# Fitting a minibinder to an acidic patch on a Streptomyces protein

Aspartate and glutamate side chains are awkward things to cover. They are comfortable in water, so a binder that buries them has to offer charges or hydrogen bonds in return. That is the problem at this site on a Streptomyces surface-anchored protein, where acidic groups lie among histidines, threonines and a tryptophan.

The target sequence: MRTRNRLLTVAGLAAATLATAGLNSSAFAATTLSSGHVDVLDADWDGSALSLHAHDEENDTEYDPADLTLAVPTAAKVTNPGYTFLGSGSQVWLLPDTEAEATAAGVLFPGVSTEHLTTGVFANNNVTFTLVSATRNGASTEDFSVYAGSGSRWFDSDTATGSFKSRTFAVATHNHANWAFEEAGTYQLTFRVSGTVGGVAKTATGTYTVVVSS

The starting minibinder, 69 residues long: QPRSAFNTNYSPAESERIVRRAIRRYHKARAEGASPQKIAVDRQVGIDKIENRNLTDEQRQRLREALAQ

This is the structural model for those sequences.
Amino acid sequence: MRTRNRLLTVAGLAAATLATAGLNSSAFAATTLSSGHVDVLDADWDGSALSLHAHDEENDTEYDPADLTLAVPTAAKVTNPGYTFLGSGSQVWLLPDTEAEATAAGVLFPGVSTEHLTTGVFANNNVTFTLVSATRNGASTEDFSVYAGSGSRWFDSDTATGSFKSRTFAVATHNHANWAFEEAGTYQLTFRVSGTVGGVAKTATGTYTVVVSS
Amino acid sequence: QPRSAFNTNYSPAESERIVRRAIRRYHKARAEGASPQKIAVDRQVGIDKIENRNLTDEQRQRLREALAQ
Repeated sequence: MRTRNRLLTVAGLAAATLATAGLNSSAFAATTLSSGHVDVLDADWDGSALSLHAHDEENDTEYDPADLTLAVPTAAKVTNPGYTFLGSGSQVWLLPDTEAEATAAGVLFPGVSTEHLTTGVFANNNVTFTLVSATRNGASTEDFSVYAGSGSRWFDSDTATGSFKSRTFAVATHNHANWAFEEAGTYQLTFRVSGTVGGVAKTATGTYTVVVSS
Repeated sequence: QPRSAFNTNYSPAESERIVRRAIRRYHKARAEGASPQKIAVDRQVGIDKIENRNLTDEQRQRLREALAQ
């Protein structure tokens, strides 16, 4: 269940647009991005509330995660680099931590951005991102991780340890790591951003759809 | 002139690109009639980047002018 744009939900009047809805289904309005620099996790602050978006750096466009599909094409498949958290398969799908590698492969260059946050607002001038859940084809998965080029994990969907679910970033930063998928399928990745403003906890969540092609 | 060490690892060219995105965000918020609070936040993000990022004096002056538009 992914859509929030139920044509028949809003007091039953959405049905009046059946012909238009057939061409412009709100559930199908999602934009698909498959290459270029995208800050997948993009924290935003409006003076009172946090929100979690995605920012397409190529077109300077911000998305609600619910309106976005990230595509990981077959071209993203690489020989498994052999870290134990990437499983024992011979290949994984990889969105690389450098723009040059991503461009050469024709895949997304993924980022984690706090560039829209400034100093003097959040306690300790940082926020924390948490991987809340990961599903593949509607079921809980352990097939997703984010790791630095040295093999150091940022996020790991493996539930066995509880480790590598949260990472703190300074505000006003732009950060890149490898995003890895061990199996093809449709993922729903739920992240939370949190911080403290004037002693008050602020949080926001976003669920990102990632389609990994065989 | 001392600058914040915060995010000073970018080259001047990379810094200008980042700052110009912040400036565009501010002007977009104004053009779209965002709340006064949102507009003020986006302006302050722009100011902080202009004053603290690794930029030449010439870049900083041009970016101040761009923000002030």

All structures here come from modelling, and the effects on binding are predicted from them, not measured. Each variant is compared with its parent, the best design so far, and every substitution is in the binder.

## The two helices and their neighbouring loops

Suppose Lys38 goes to Tyr and Arg53 to Leu: what happens to binding? It is predicted to fall sharply, and the variant finds no reliable pose. In the parent, Lys38 on helix 2 forms a salt bridge with the target's Asp44, while the loop residue Arg53 forms one with the target's Glu115. Removing both positive charges may be too much, though their effects cannot be separated.

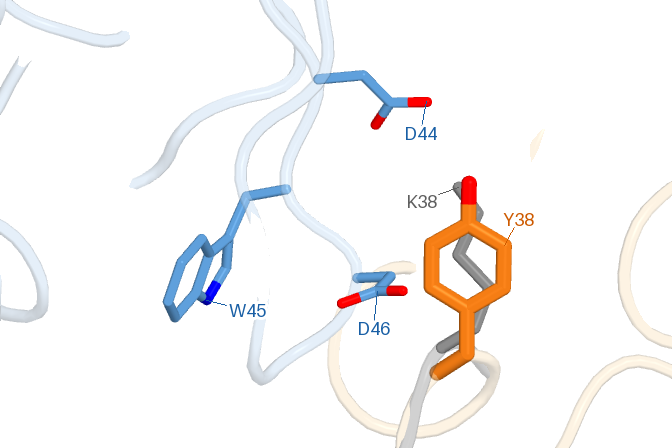
Lys38 to Tyr, laid onto the parent's pose near target Asp44, Trp45 and Asp46, with the old side chain gray, the new one orange and target residues blue. In every panel, a dashed line is a polar contact in that particular model; only those that persist from model to model count as bonds in the text.

Tighter or looser binding after Phe6 to Lys and Ile18 to Met? Neither, by prediction. Phe6, in the N-terminal loop, rests against the target's Thr119 and Ala172, whereas lysine finds no lasting partner. On helix 1, Met18 lies against the target's Glu115, which isoleucine only grazes. The pose shifts and Lys38 loses its salt bridge, so gains and losses may cancel.

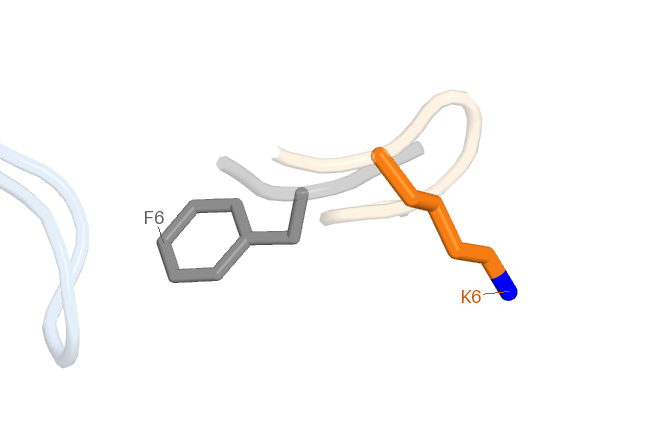
Phe6 to Lys, with the old binder laid onto the new pose and no target residue close enough to draw.

If Arg21 to His were the only change, would binding remain the same? Yes, roughly, in the model. This helix 1 arginine pairs with the target's Glu57. In a shifted pose, histidine instead hydrogen-bonds to the target's His55, Asp60 and His116, apparently a fair trade.

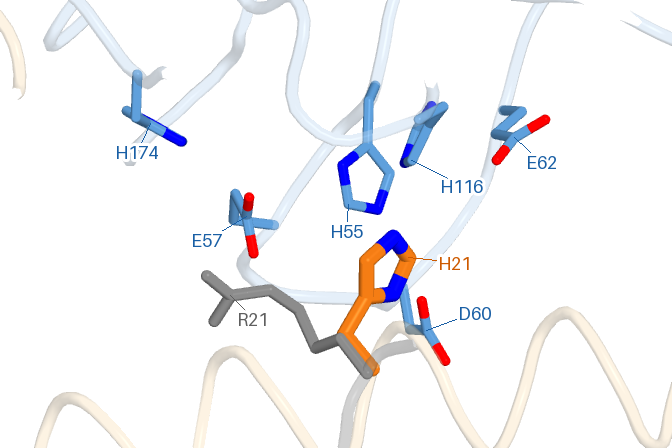
Arg21 to His among target His55, Glu57, Asp60, Glu62, His116 and His174.

What happens to binding when Gln44 becomes Arg? It is predicted to increase, making this variant the new parent. From helix 2, glutamine hardly reaches the target's Thr118, but the longer arginine lies against it. That contact, and perhaps extra positive charge near an acidic surface, seems to outweigh the loss of Lys38's salt bridge.

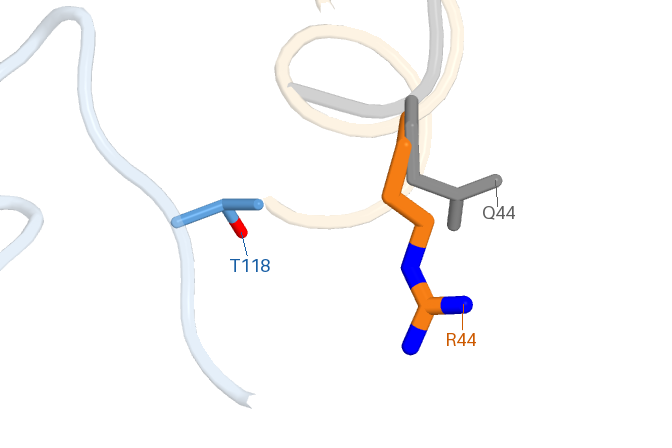
Gln44 to Arg beside target Thr118.

## The N-terminal loop and its surroundings

Is binding tighter or looser after Asn7 to Gln? Neither, really, as computed. Asparagine has no steady partner, while glutamine, one carbon longer, meets the target's Thr173 and hydrogen-bonds to the backbone of its His174. The new contacts bring no clear benefit, and the parent stays.

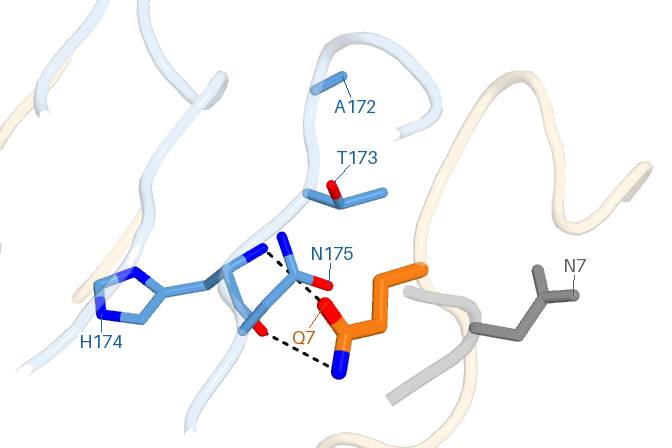
Asn7 to Gln near target Ala172, Thr173, His174 and Asn175.

Would binding hold steady with Ile18 to His and Arg53 to Lys? Yes, it is expected to stay about level. His18 hydrogen-bonds to the target's Glu115 and touches its His174, and the N-terminal loop gains contacts. Possibly offsetting this, Lys53 keeps neither arginine's salt bridge to Glu115 nor its bond to the target's Ala172 backbone.

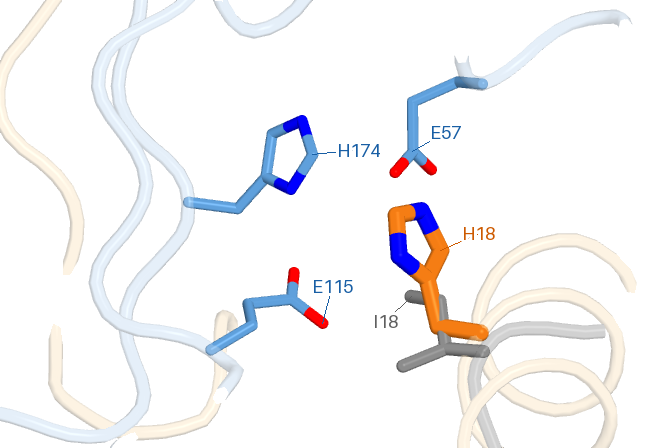
Ile18 to His near target Glu57, Glu115 and His174.

Change Ala5 to Gly and Val45 to Ala, and what does binding do? The prediction drops steeply, with no trustworthy pose. The binder's Ala5 only brushes the target's Thr173, while its Val45, on helix 2, sits against the target's Thr118. A floppier loop, a lost nonpolar contact or both could be responsible.

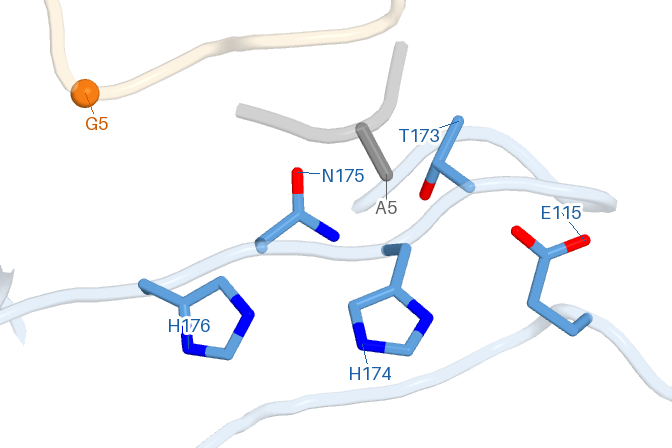
Ala5 to Gly, laid onto the parent's pose near target Thr173, His174 and Asn175.

## Helix 2 along the threonines

Tighter or looser after Val41 to Ala and Arg44 to Lys? Looser, the model says. The binder's Val41 nestles against the target's Trp45, which alanine scarcely reaches. Lys44 still touches the target's Thr118 and adds a hydrogen bond to its Thr119 backbone, but the binder's Asp48 loses its bond to Thr118. Poorer packing on the tryptophan is a plausible cause, though not an isolated one.

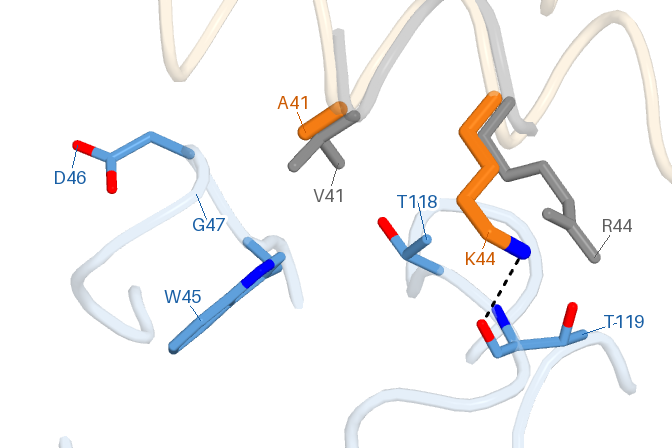
Val41 to Ala and Arg44 to Lys near target Trp45, Asp46, Gly47, Thr118 and Thr119.

With Asp48 to Glu alone, does binding remain the same? No, it is predicted to decrease. Aspartate hydrogen-bonds to the target's Thr118, and glutamate extends that to Thr119 and lies against both. Elsewhere, however, the binder's Arg21 loses a salt bridge to the target's Asp60. The longer side chain may seat the binder less well despite its added contacts.

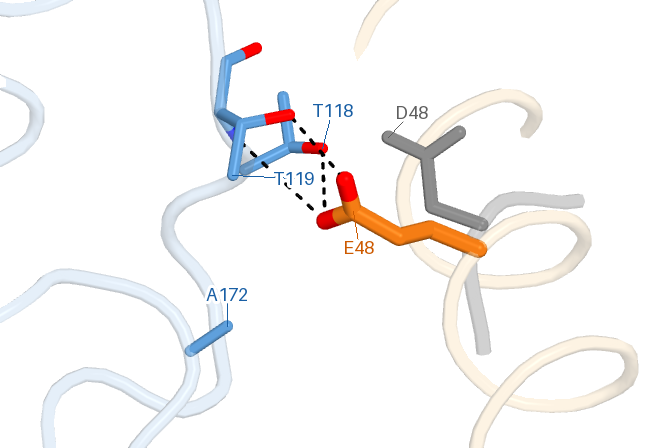
Asp48 to Glu near target Thr118, Thr119 and Ala172.

## Helix 1 and the acidic strands

What becomes of binding with Arg24 to Tyr and Ser35 to Asp? Predicted binding falls a long way, and no convincing pose emerges. Tyrosine cannot reproduce Arg24's salt bridge with the target's Asp60. Ser35, in a loop, skims the target's Asp46, so an aspartate there could add repulsion.

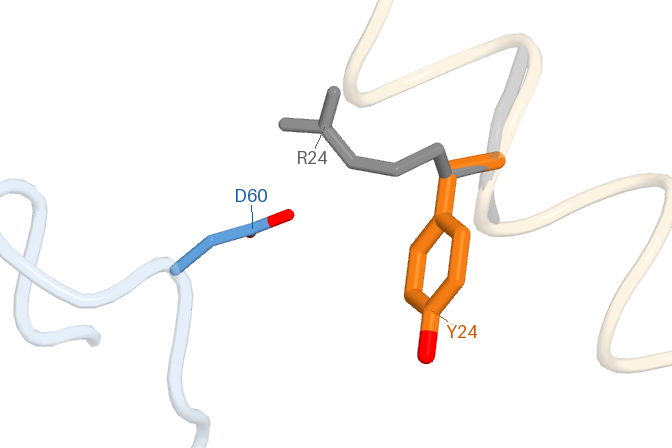
Arg24 to Tyr, laid onto the parent's pose beside target Asp60.

Do Arg25 to Tyr and Val45 to Leu tighten binding or loosen it? They are predicted to loosen it greatly, leaving the pose uncertain. Arg25 bridges the target's Asp44 and Glu62 and leans on its His116, a job suited to a broad, positive group. Leucine may also fit poorly against the target's Thr118, but neither substitution is tested alone.

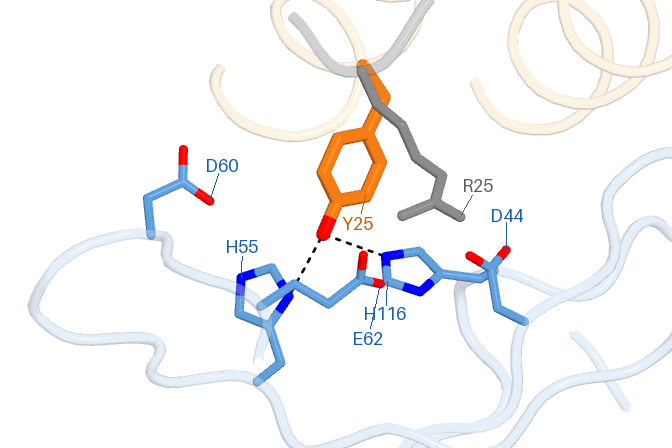
Arg25 to Tyr near target Asp44, His55, Asp60, Glu62 and His116.

## The loops and the start of helix 2

If Asn7 to Gln and Arg53 to Gln were the only differences, would binding remain the same? No, it is predicted to increase, and both are carried into the new parent. Gln7 lies against the target's Thr173 and His174, bonding to the latter's backbone. Gln53 gives up the salt bridge to the target's Glu115, which gains a hydrogen bond from the binder's Tyr10. Since Gln7 alone changes little, the benefit seems to need Gln53, perhaps by letting the N-terminal loop settle closer.

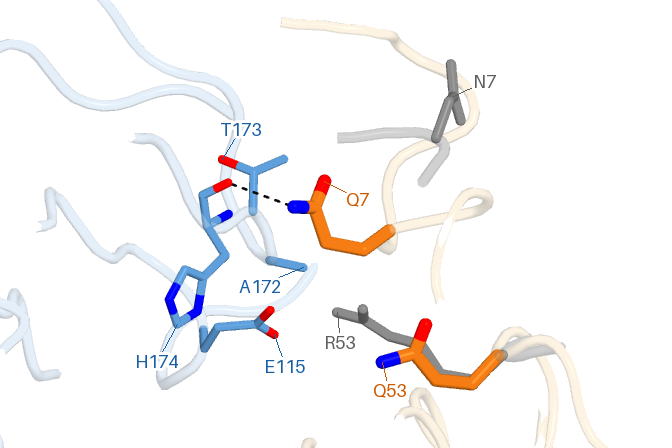
Asn7 to Gln and Arg53 to Gln, with the old binder laid onto the new pose, near target Glu115, Ala172, Thr173 and His174.

How does binding respond to Pro2 to Val and Lys38 to Arg? It decreases sharply in the prediction. Proline's faint contact with the target's Ala170 disappears. Arg38 pairs with the target's Asp44 and bonds to its Trp45 backbone, but loses lysine's backbone-to-backbone bond with its Asp46. The pose shifts and Gln7 leaves the target's Thr173, so both regions may be disturbed.

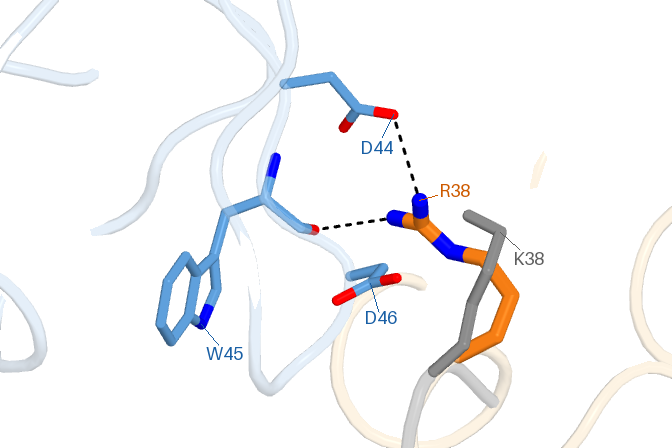
Lys38 to Arg near target Asp44, Trp45 and Asp46.

Tighter or looser when Lys38 to Arg comes with Asp48 to Glu? Looser, as modelled. Arg38 makes the same exchange of contacts, Glu48 spans the target's Thr118 and Thr119, and the pose moves. Glu48 is unfavorable by itself in the previous parent, so arginine's share is unclear.

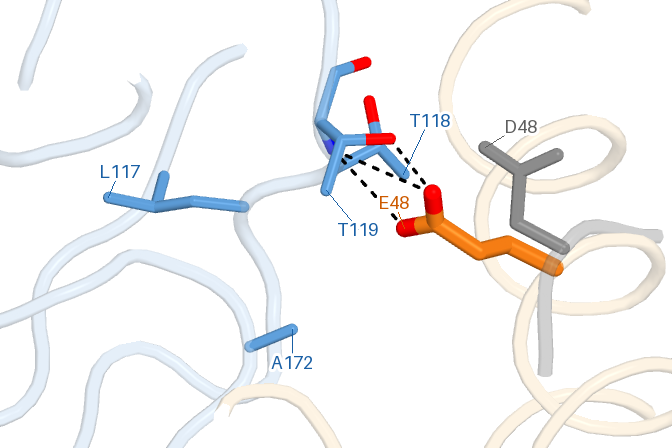
Asp48 to Glu near target Leu117, Thr118, Thr119 and Ala172.

Would Gln7 to Asn and Gln37 to Glu leave binding unchanged? No, a large decrease is predicted. The shorter Asn7 loses the bond to the target's His174 backbone, and Tyr10 loses its bond to the target's Glu115. On helix 2, Gln37 hydrogen-bonds to the target's Gly47 backbone. Glutamate loses that bond and brings a negative charge near the target's Asp46. Either substitution could contribute.

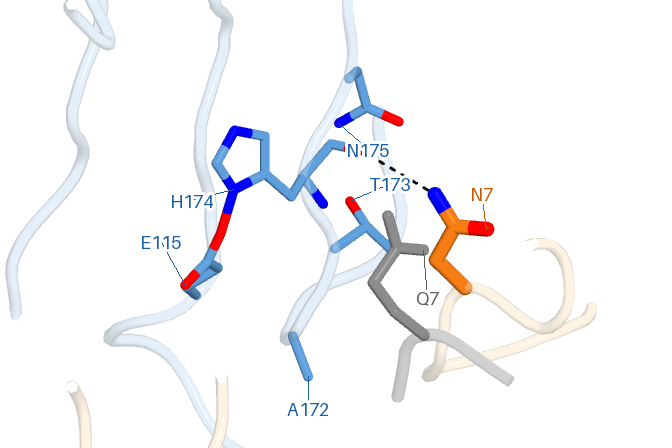
Gln7 to Asn near target Glu115, Ala172, Thr173, His174 and Asn175.

## What the site asks for

The best design carries Asn7 to Gln, Gln44 to Arg and Arg53 to Gln. It is predicted to bind far better than the start, with a confidently modelled interface.

Its sequence: QPRSAFQTNYSPAESERIVRRAIRRYHKARAEGASPQKIAVDRRVGIDKIENQNLTDEQRQRLREALAQ

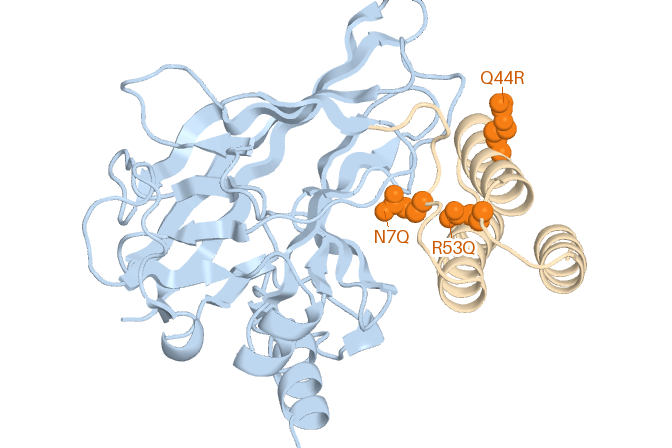
The final complex, with the target pale blue, the binder pale orange and side chains that differ from the start as orange spheres.

The predictions favor a positive face on helix 1, with Arg17 and Arg21 at the target's Glu57, Arg24 at its Asp60, and Arg25 between its Asp44 and Glu62. Position 21 also tolerates histidine.

On helix 2, they favor compact valines at 41 and 45 against the target's Trp45 and Thr118, a short Asp48 bonding to that threonine, and Lys49 paired with the target's Glu115. Gln37 and Lys38 hold the backbone of the target's Gly47 and Asp46. Arginine is preferred to glutamine at binder position 44, although it is not among the final model's main contacts.

In the loops, neutral hydrogen-bonding side chains fare well: Gln7 and Tyr10 engage the target's His174, with Gln53 replacing a charged residue.

The predictions argue against lengthening Asp48. More tentatively, because these substitutions come in pairs, they discourage replacing Arg24, Arg25 or Lys38, resizing the two valines, and placing acids near the target's Asp46. Extra contacts alone, even salt bridges, do not guarantee better predicted binding here.